The target is a bacterial transcriptional regulator of the MarR family, a group of DNA-binding proteins.

Target sequence: MRSATGAPIGPGVALFRLIRHWARRAPQRIALETTGSSEDVRRVVVVDIIAASRESRQATVDVRAVAEALNIDRSVASRMVADAVQAGLVKRGVSTTDGRHAALELTDEGRNLVAAARQWQDSVFEAYTGDWDPADRRTFAALLVRFVEAATR

Starting minibinder: SRERFERLMALYKLWFAPARLFFEISVDYDYYKKKAEKAGDDDEVERLEKAYEKAKELHEDLMDELDERIDEAEEQ

Predicted starting complex, target first:
């Protein structure tokens, strides 16, 4: 039940309902749309984390960074990364900081998967706003990005 | 209100912890299933698949319940 009086939910409640909705569904849906199998979700997650970490100019991206980004055990993250390496999406190099922790890099195929996932995400935005006035859609897109940048600082 | 906020924060804390646990279960399932497949151990593959499907169903039921409880708390 939404509201006892029938009033529309406020923007904060709306935001958190959207977060819960897609947190449960987006990885499986992205994997399905980009690889043809929802079972590849963990590979999509790994390549997205590596791409995002490189874009934030972190000194290195290694298994520890993956574990921290997902808030999971390091041995679990190591198994995810090993699978992505075997699938040809990620490659290991040598960390320049201490030499013990392999730097993780995307292969061309890994970069293609990230690009496909991001394209699908943008298509979801377009599908939800497809019948909007174009000026409203442009304004909302700009404000949404601004809001997300503030929230993730 | 303060009471409503505290109730919502407690529910969100409960929401994120099971999601993380099931994610870890899924990673380990994939790893051990592939290992059993390479070893030709069909009985172990079947055992792992059955256990995973039960865990997945329980997880989905729990997340559905938590979503409902959060929605109810937000309606106040």
């Amino acid at each position: 039940m939404r509201s006892a009086t029938g009033a529309p939910i406020g923007p904060g409640v709306a935001l958190f309902r959207l977060i819960r909705h897609w947190a449960r569904r987006a990885p499986q849906r992205i994997a399905l749309e980009t690889t043809g199998s929802s079972e590849d979700v963990r590979r999509v997650v790994v390549v997205d984390i590596i791409a995002a970490s490189r874009e934030s100019r972190q000194a290195t991206v290694d298994v520890r960074a993956v574990a921290e980004a997902l808030n999971i055990d390091r041995s679990v993250a190591s198994r995810m990364v090993a699978d992505a390496v075997q699938a040809g999406l990620v490659k290991r190099g040598v960390s320049t900081t201490d030499g013990r922790h392999a730097a993780l890099e995307l292969t061309d195929e890994g970069r293609n998967l990230v690009a496909a996932a991001r394209q699908w995400q943008d298509s979801v935005f377009e599908a939800y706003t497809g019948d909007w006035d174009p000026a409203d859609r442009r304004t909302f897109a700009a404000l949404l990005v601004r809001f997300v940048e503030a929230a993730t600082r | 209100s303060r009471e409503r906020f505290e109730r919502l924060m407690a529910l969100y804390k409960l929401w994120f912890a099971p999601a993380r646990l099931f994610f870890e279960i899924s990673v380990d399932y994939d790893y051990y299933k592939k290992k059993a497949e390479k070893a030709g151990d069909d009985d172990e593959v079947e055992r792992l698949e059955k256990a995973y499907e039960k865990a997945k169903e329980l997880h989905e039921d729990l997340m559905d319940e938590l979503d409902e409880r959060i929605d109810e708390a937000e309606e106040q």

The site is largely helical and rich in arginine. In the starting design, the binder's second helix offers acidic side chains to target R17, R20 and R24. Its first helix runs from that region across a nonpolar patch around target I72, V76 and M80, and on to target R79. All structures and binding effects here are computed, and none is measured.

## Step 1: Positions 20, 28 and 74

The changes under evaluation are R20→L, D28→E and E74→Q, and the result is a predicted looser binder than the starting design, our current lead.

In the lead, binder R20 hydrogen-bonds to the backbone of target N71, D28 forms a salt bridge with target R79, and E74 pairs with target R17 and R20. Leucine cannot make that hydrogen bond, glutamate lengthens the acid's reach, and glutamine has no charge. Any of these could matter, but the variant's placement is too uncertain to tell.

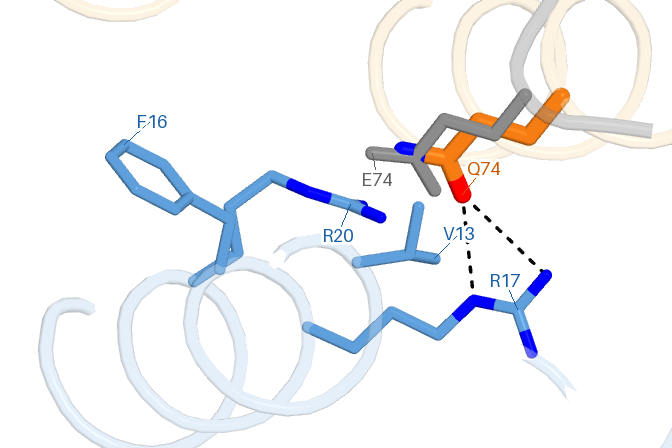
Binder change E74→Q near target V13, F16, R17 and R20, with the old side chain in gray, the new one in orange and target residues in blue. In every panel, a dashed line is a polar contact in that particular model; the text goes by what most predictions agree on, which may be fewer bonds.

## Step 2: Positions 20, 31 and 74

In summary, R20→L, Y31→N and E74→S bring a large predicted setback.

The hydrogen-bonding arginine and the acid at 74 are again removed, now along with the ring that binder Y31 rests against target R79. Small polar asparagine offers much less surface to an arginine. No reliable pose emerges, so this explanation rests on the old contacts alone.

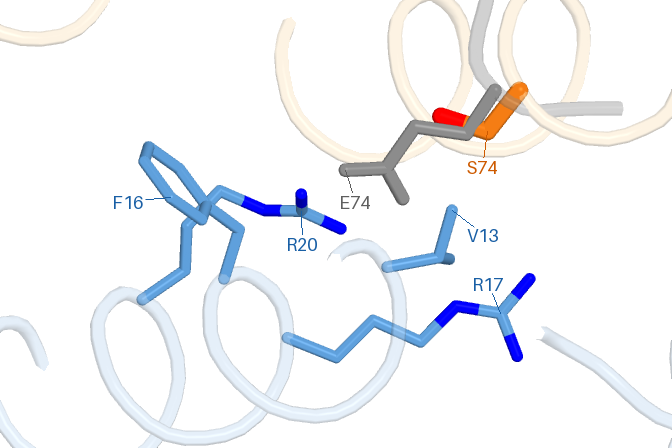
Binder change E74→S near target V13, F16, R17 and R20.

## Step 3: Positions 23 and 38

Should the binder carry F23→Y and K38→R, its predicted affinity holds about steady.

Tyrosine keeps the ring's contacts with target R42, I72 and M80, but not L70. Binder K38 only grazes target Q86, and arginine finds no lasting partner. Elsewhere, binder S26 leaves target R42 and binder E75 loses its salt bridge to target R17. The added hydroxyl seems tolerated, but the lead stays as it is.

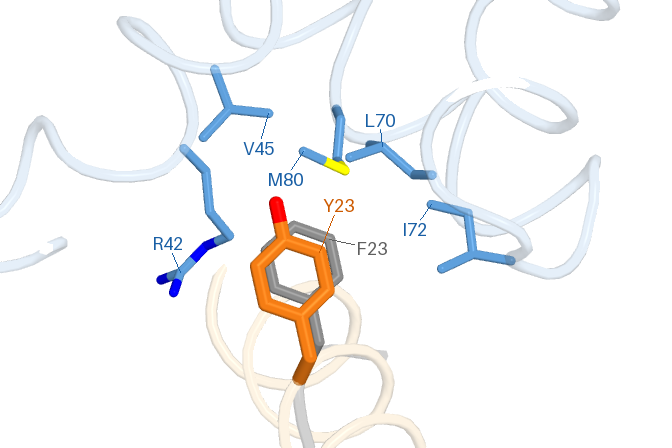
Binder change F23→Y among target R42, V45, L70, I72 and M80.

## Step 4: Positions 31 and 32

The prediction for Y31→W with Y32→F comes out better than the current lead.

Tryptophan keeps the contact with target R79 and extends to A82. Position 32, previously without a steady partner, now also lies against R79. Aromatic faces suit arginine's flat, charged tip and its hydrocarbon stem, so the extra coverage plausibly outweighs a lost salt bridge between binder E60 and target R24. Both changes are carried forward.

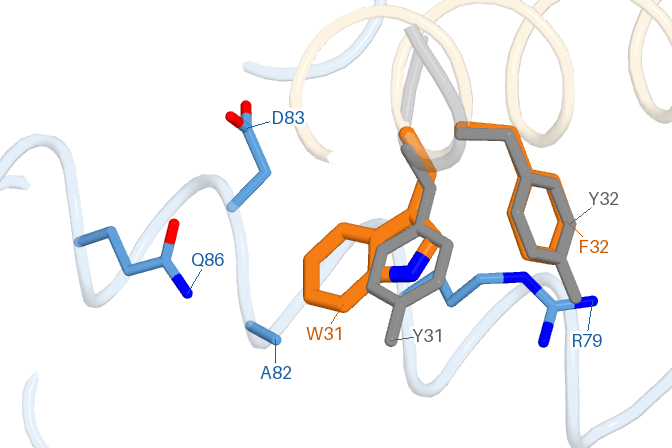
Binder changes Y31→W and Y32→F beside target R79, A82, D83 and Q86.

## Step 5: Positions 12, 24 and 31

The computed binding call for Y12→F, E24→Y and W31→F is a large loss.

In the lead, binder Y12 hydrogen-bonds to target R20, and binder E24 lies on target I72 and V76 while bonding to the backbone of D73. The changes delete a hydroxyl, put a bulky ring where the carboxylate sat, and shrink the ring on target R79. Without a dependable model of the complex, their effects cannot be separated.

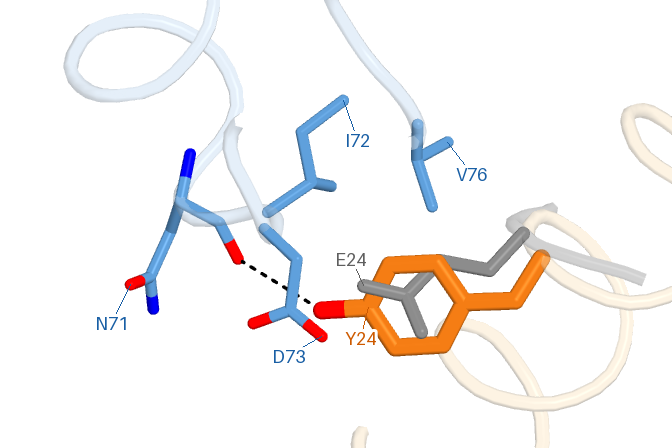
Binder change E24→Y near target N71, I72, D73 and V76.

## Step 6: Positions 15, 31 and 74

Here we evaluate W15→D, W31→Q and E74→A, and the modelled binder is far looser than the current lead.

Binder W15 covers target R20, A23 and R24. Aspartate complements their overall charge but offers little packing surface. The ring on target R79 and the salt bridges from position 74 go too. These losses are plausible causes, though the variant cannot be placed with confidence.

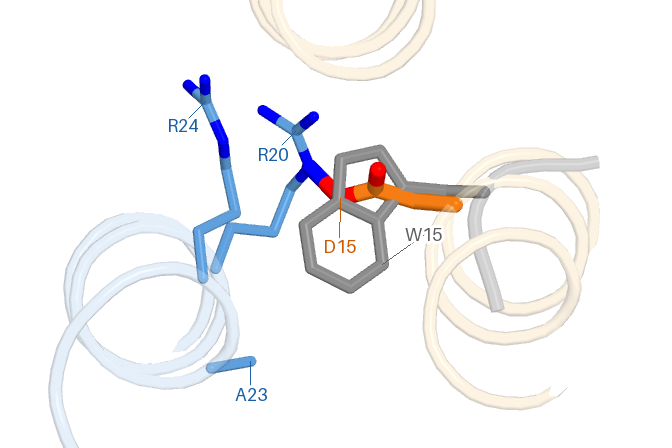
Binder change W15→D beside target R20, A23 and R24.

## Step 7: Positions 67 and 75

The summary for D67→Q and E75→Q is a predicted setback.

Binder D67 forms salt bridges with target R20 and R24, whereas glutamine keeps only a hydrogen bond and packing with R20. Position 75 loses its bridge to target R17 and merely brushes A4. Binder M63 and E74 also lose packing, although binder F16 picks up target I19. A neutral amide at 67 is probably a poor substitute for an acid between arginines, but that change is not tested alone.

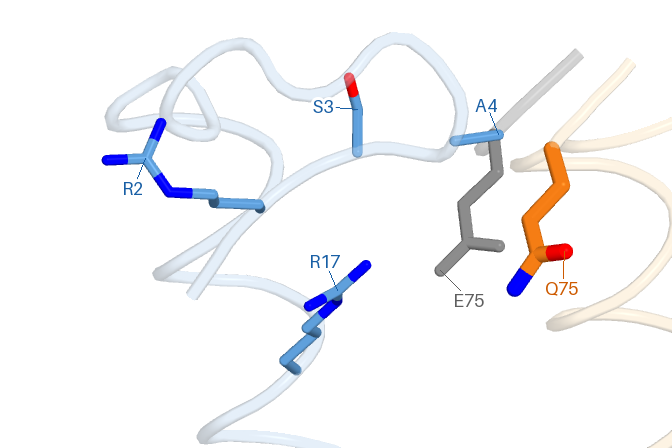
Binder change E75→Q near target R2, S3, A4 and R17.

## Step 8: Positions 18, 23 and 30

If the binder carries P18→A, F23→Y and D30→S, its affinity is expected to rise greatly.

Position 18 has no steady target contact before or after, but replacing proline restores a backbone hydrogen-bond donor and may stabilize the first helix. Serine at 30 trades a salt bridge with target R42 for a hydrogen bond, and removes a negative charge close to target D83. Binder E60 regains its bridge to target R24.

Y23 makes the same contacts as in step 3, where the outcome is neutral, so the benefit more likely involves the other changes or the combination. All three enter the lead.

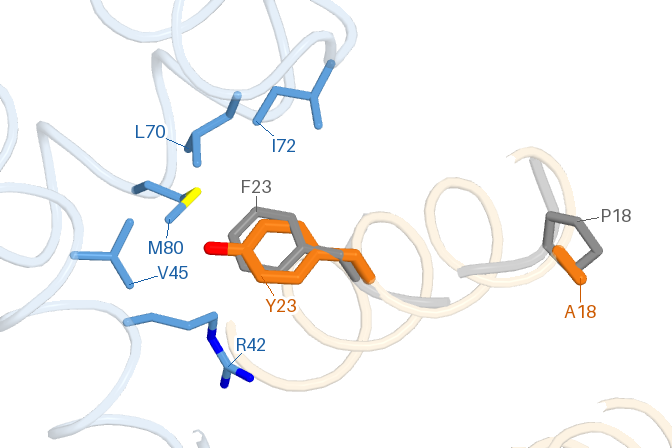
Binder changes F23→Y and P18→A, shown with target R42, V45, L70, I72 and M80.

## Step 9: Positions 20 and 74

Against the current lead, R20→M with E74→D is predicted to be far worse.

Methionine still touches target I72 but gives up N71, including the backbone hydrogen bond. Aspartate at 74 keeps the charge and the contact with target V13, yet loses the salt bridge to R17, presumably because it is shorter. Binder Y23 also slips off target I72, and E75 loses a hydrogen bond to target A4. Similar size or charge does not guarantee the same polar contacts.

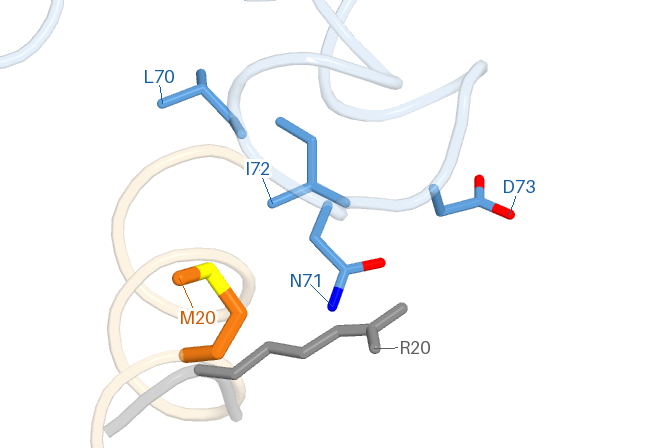
Binder change R20→M beside target L70, N71, I72 and D73.

## Step 10: Positions 15, 59 and 75

For W15→F, H59→Y and E75→A, the predicted binding call is a gain.

Phenylalanine stays on target R20 and R24, while binder F16 takes over the contact with A23. Tyrosine at 59 hydrogen-bonds to the backbone of target R24, where histidine had no steady partner. Binder F22 gains target P27, and Y23 exchanges target R42 for A26.

Alanine at 75 gives up packing and a hydrogen bond near the target's N-terminus, which suggests those contacts are dispensable. The new bond and rearranged packing may together explain the gain, and all three changes are kept.

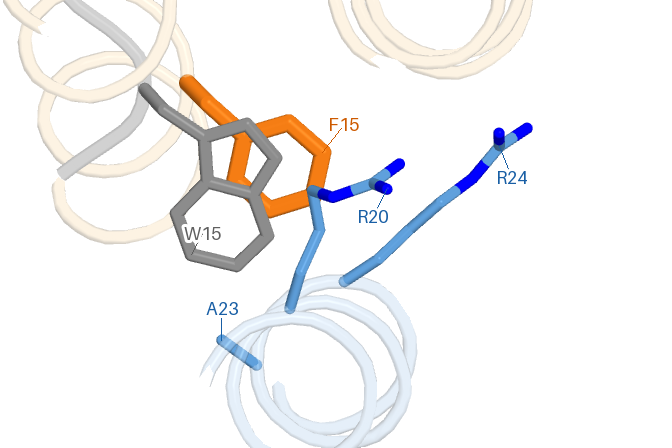
Binder change W15→F beside target R20, A23 and R24.

## Step 11: Positions 26, 29 and 71

With S26→E, Y29→W and D71→A under evaluation, the result is a much looser predicted binder than the current lead.

Binder S26 sits against target P27 and hydrogen-bonds to its backbone, a close approach that glutamate might crowd. Y29 hardly reaches target A31, and alanine at 71 cannot keep the salt bridge to target R20. The pose is uncertain, so crowding and lost charge remain conjectures.

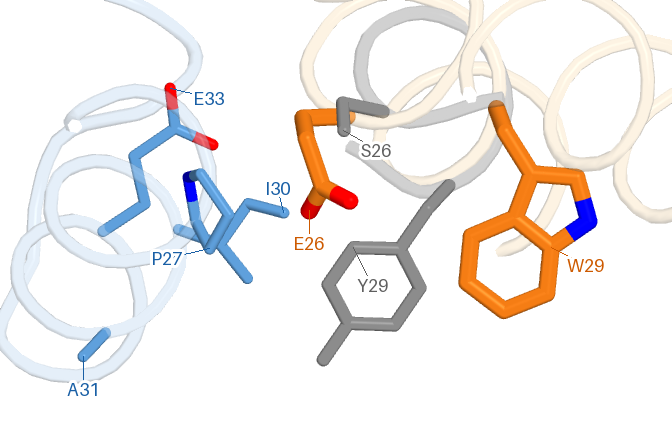
Binder changes S26→E and Y29→W near target P27, I30, A31 and E33.

## Step 12: Positions 30, 31 and 37

Summing up S30→Q, W31→Q and E37→N, the prediction is a major setback.

Binder S30 hydrogen-bonds to target R42, and W31 spans target R79, A82, D83 and Q86. The glutamines lose all of this and only skim other residues. Position 37 has no steady contact either way.

New contacts form with target Q28, A31 and E39, while binder R20, Y23 and E24 lose packing on target N71 or I72. This suggests that the binder shifts to a less favorable seat.

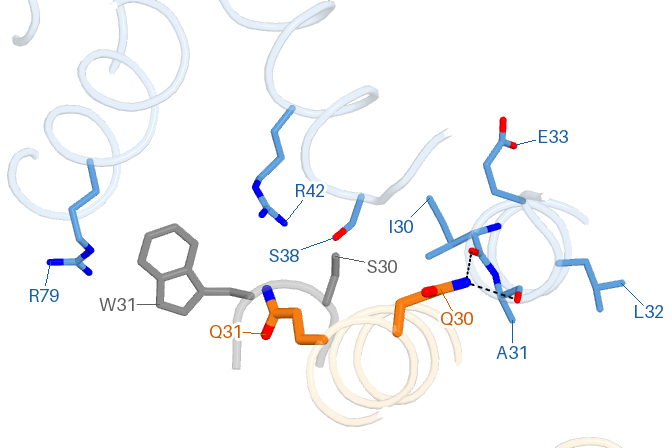
Binder changes S30→Q and W31→Q, shown with target I30, E33, S38, R42 and R79.

## Step 13: Positions 20, 37 and 64

Should the binder take on R20→S, E37→F and D64→E, its computed affinity falls.

Serine retains the backbone hydrogen bond to target N71 but loses arginine's packing there. F37 finds no steady partner. Glutamate at 64 loses the salt bridge to target R24, and binder E60 and M63 lose their polar contacts with that arginine too. New contacts with target E33 and P27 apparently do not compensate. A longer acid can miss a partner that a shorter one reaches.

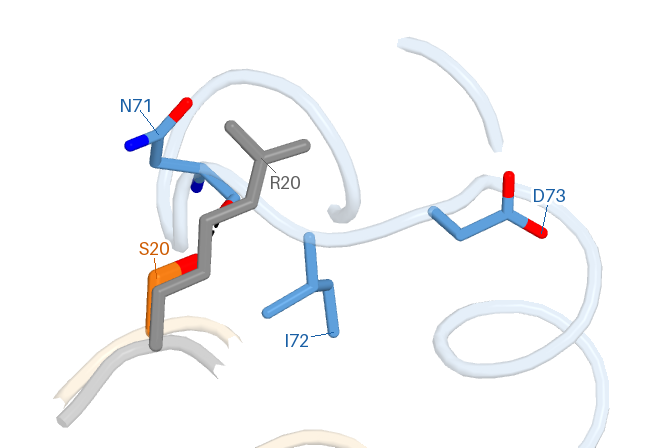
Binder change R20→S beside target N71, I72 and D73.

## Step 14: Positions 15 and 28

Compared with the current lead, F15→M with D28→N comes out far worse in prediction.

Flexible methionine replaces the flat ring lying on target R20 and R24, and asparagine removes the charge paired with target R79. Both could weaken the hold on these arginines, but no trustworthy pose is available to show it.

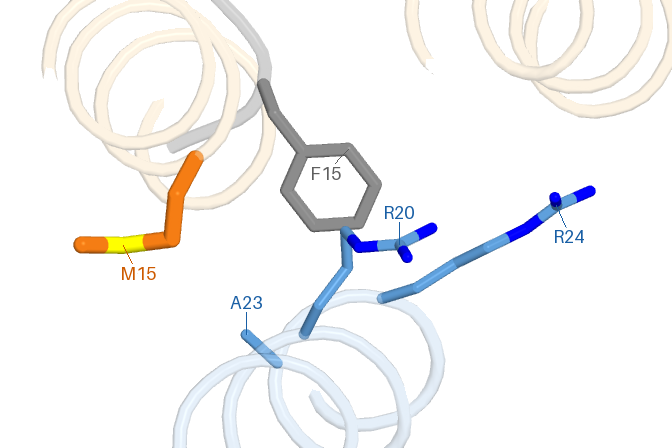
Binder change F15→M near target R20, A23 and R24, with the variant laid onto the earlier design's pose.

## Step 15: Positions 23, 33 and 70

The modelled call on binding for Y23→L, K33→R and I70→P is a heavy loss.

Binder Y23 nestles among target A26, P27, I30, I72 and M80, a space leucine may fill poorly. K33 has only a glancing contact with target E33. Proline at 70 replaces a residue touching target R20 and could distort the second helix. The variant has no convincing placement, leaving both packing and folding as possible causes.

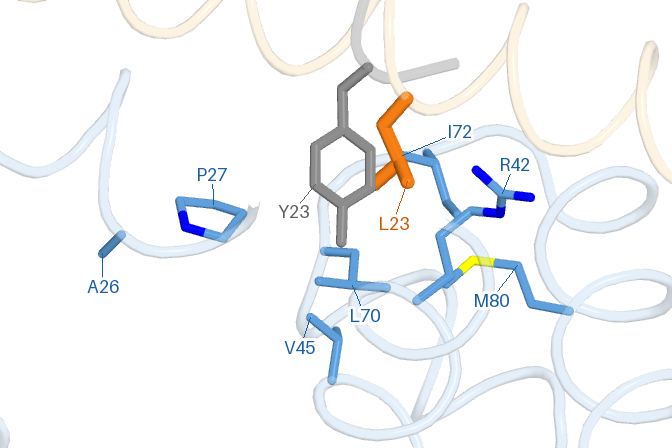
Binder change Y23→L among target A26, P27, L70, I72 and M80.

## Step 16: Positions 23, 28 and 37

The changes evaluated are Y23→A, D28→N and E37→Q, and the predicted binding is far looser than the current lead's.

Alanine keeps none of the ring's steady contacts, and nearby binder S26 loses its packing on target P27. At 28, the salt bridge to target R79 becomes a hydrogen bond. Position 37 stays unengaged. The emptied nonpolar patch is a likely cause, though the lost charge may contribute.

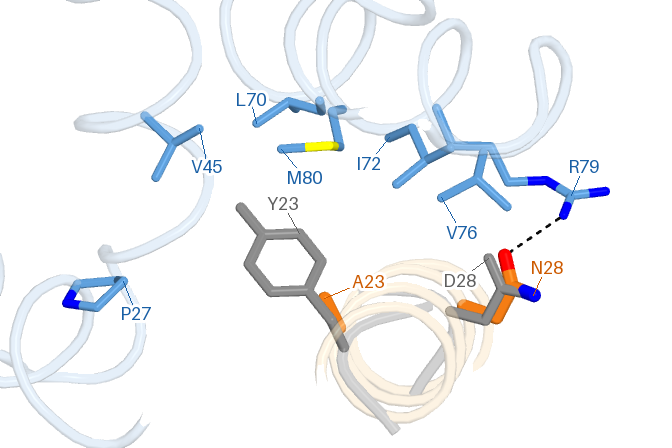
Binder changes Y23→A and D28→N, shown with target P27, I72, V76, R79 and M80.

## Step 17: Positions 12, 23 and 31

In summary, Y12→E, Y23→F and W31→F amount to a computed setback.

F23 keeps all of tyrosine's partners, so the cost probably lies elsewhere. F31 covers only target R79, giving up A82, D83 and Q86. E12 trades packing on target F16 and R20 for a salt bridge to R20, while binder D67 and D71 lose their bridges to it. The new acid may simply compete with existing ones.

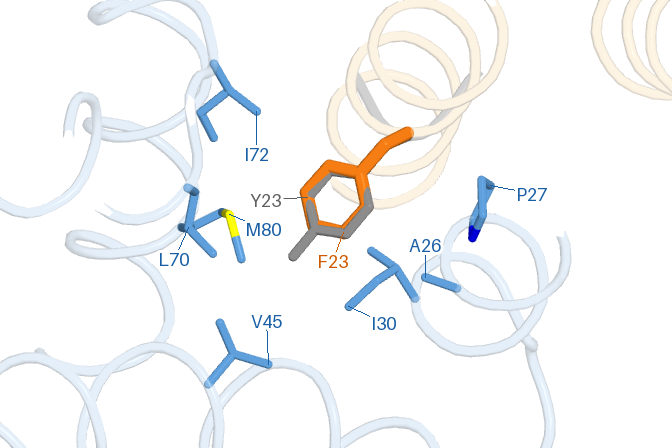
Binder change Y23→F among target A26, P27, I30, I72 and M80.

## What the target wants

The best design is the lead from step 10, carrying W15→F, P18→A, F23→Y, D30→S, Y31→W, Y32→F, H59→Y and E75→A. Its interface is confidently modelled, and it is predicted to bind far better than the start.

Final sequence: SRERFERLMALYKLFFAAARLFYEISVDYSWFKKKAEKAGDDDEVERLEKAYEKAKELYEDLMDELDERIDEAEAQ

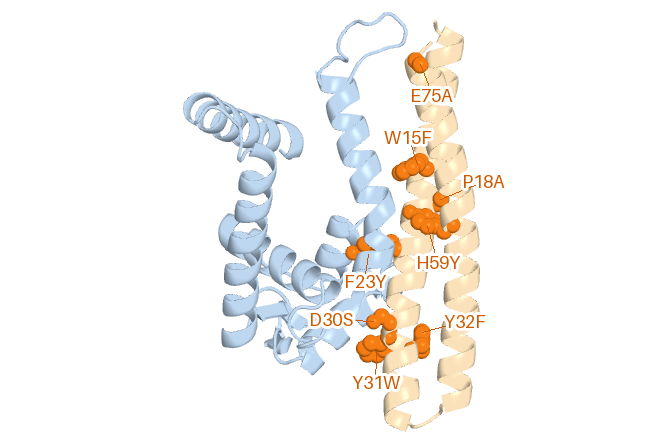
The whole final complex, with the target in pale blue, the binder in pale orange and side chains that differ from the start as orange spheres.

Because every step combines changes, the preferences at individual positions are inferences. The predictions favor aromatic rings along the binder's first helix: tyrosine or phenylalanine at 23 for the nonpolar patch, Y12 and F15 against target R20 and its neighbors, and W31 with F32 over target R79, supported by the charge of D28.

They also favor well-placed polar groups. Binder R20, E24, S26 and Y59 hydrogen-bond to the target's backbone, and S30 meets target R42 without putting an acid near target D83. On the second helix, E60, D64, D67, D71 and E74 meet target R17, R20 and R24, where side-chain length appears to matter as well as charge. Position 75 can do without its acid.

The predictions disfavor variants that lose the rings at 15 or 23, shrink W31, replace binder R20, enlarge S26 or S30, or neutralize or resize the paired acids. They also point away from proline within either helix.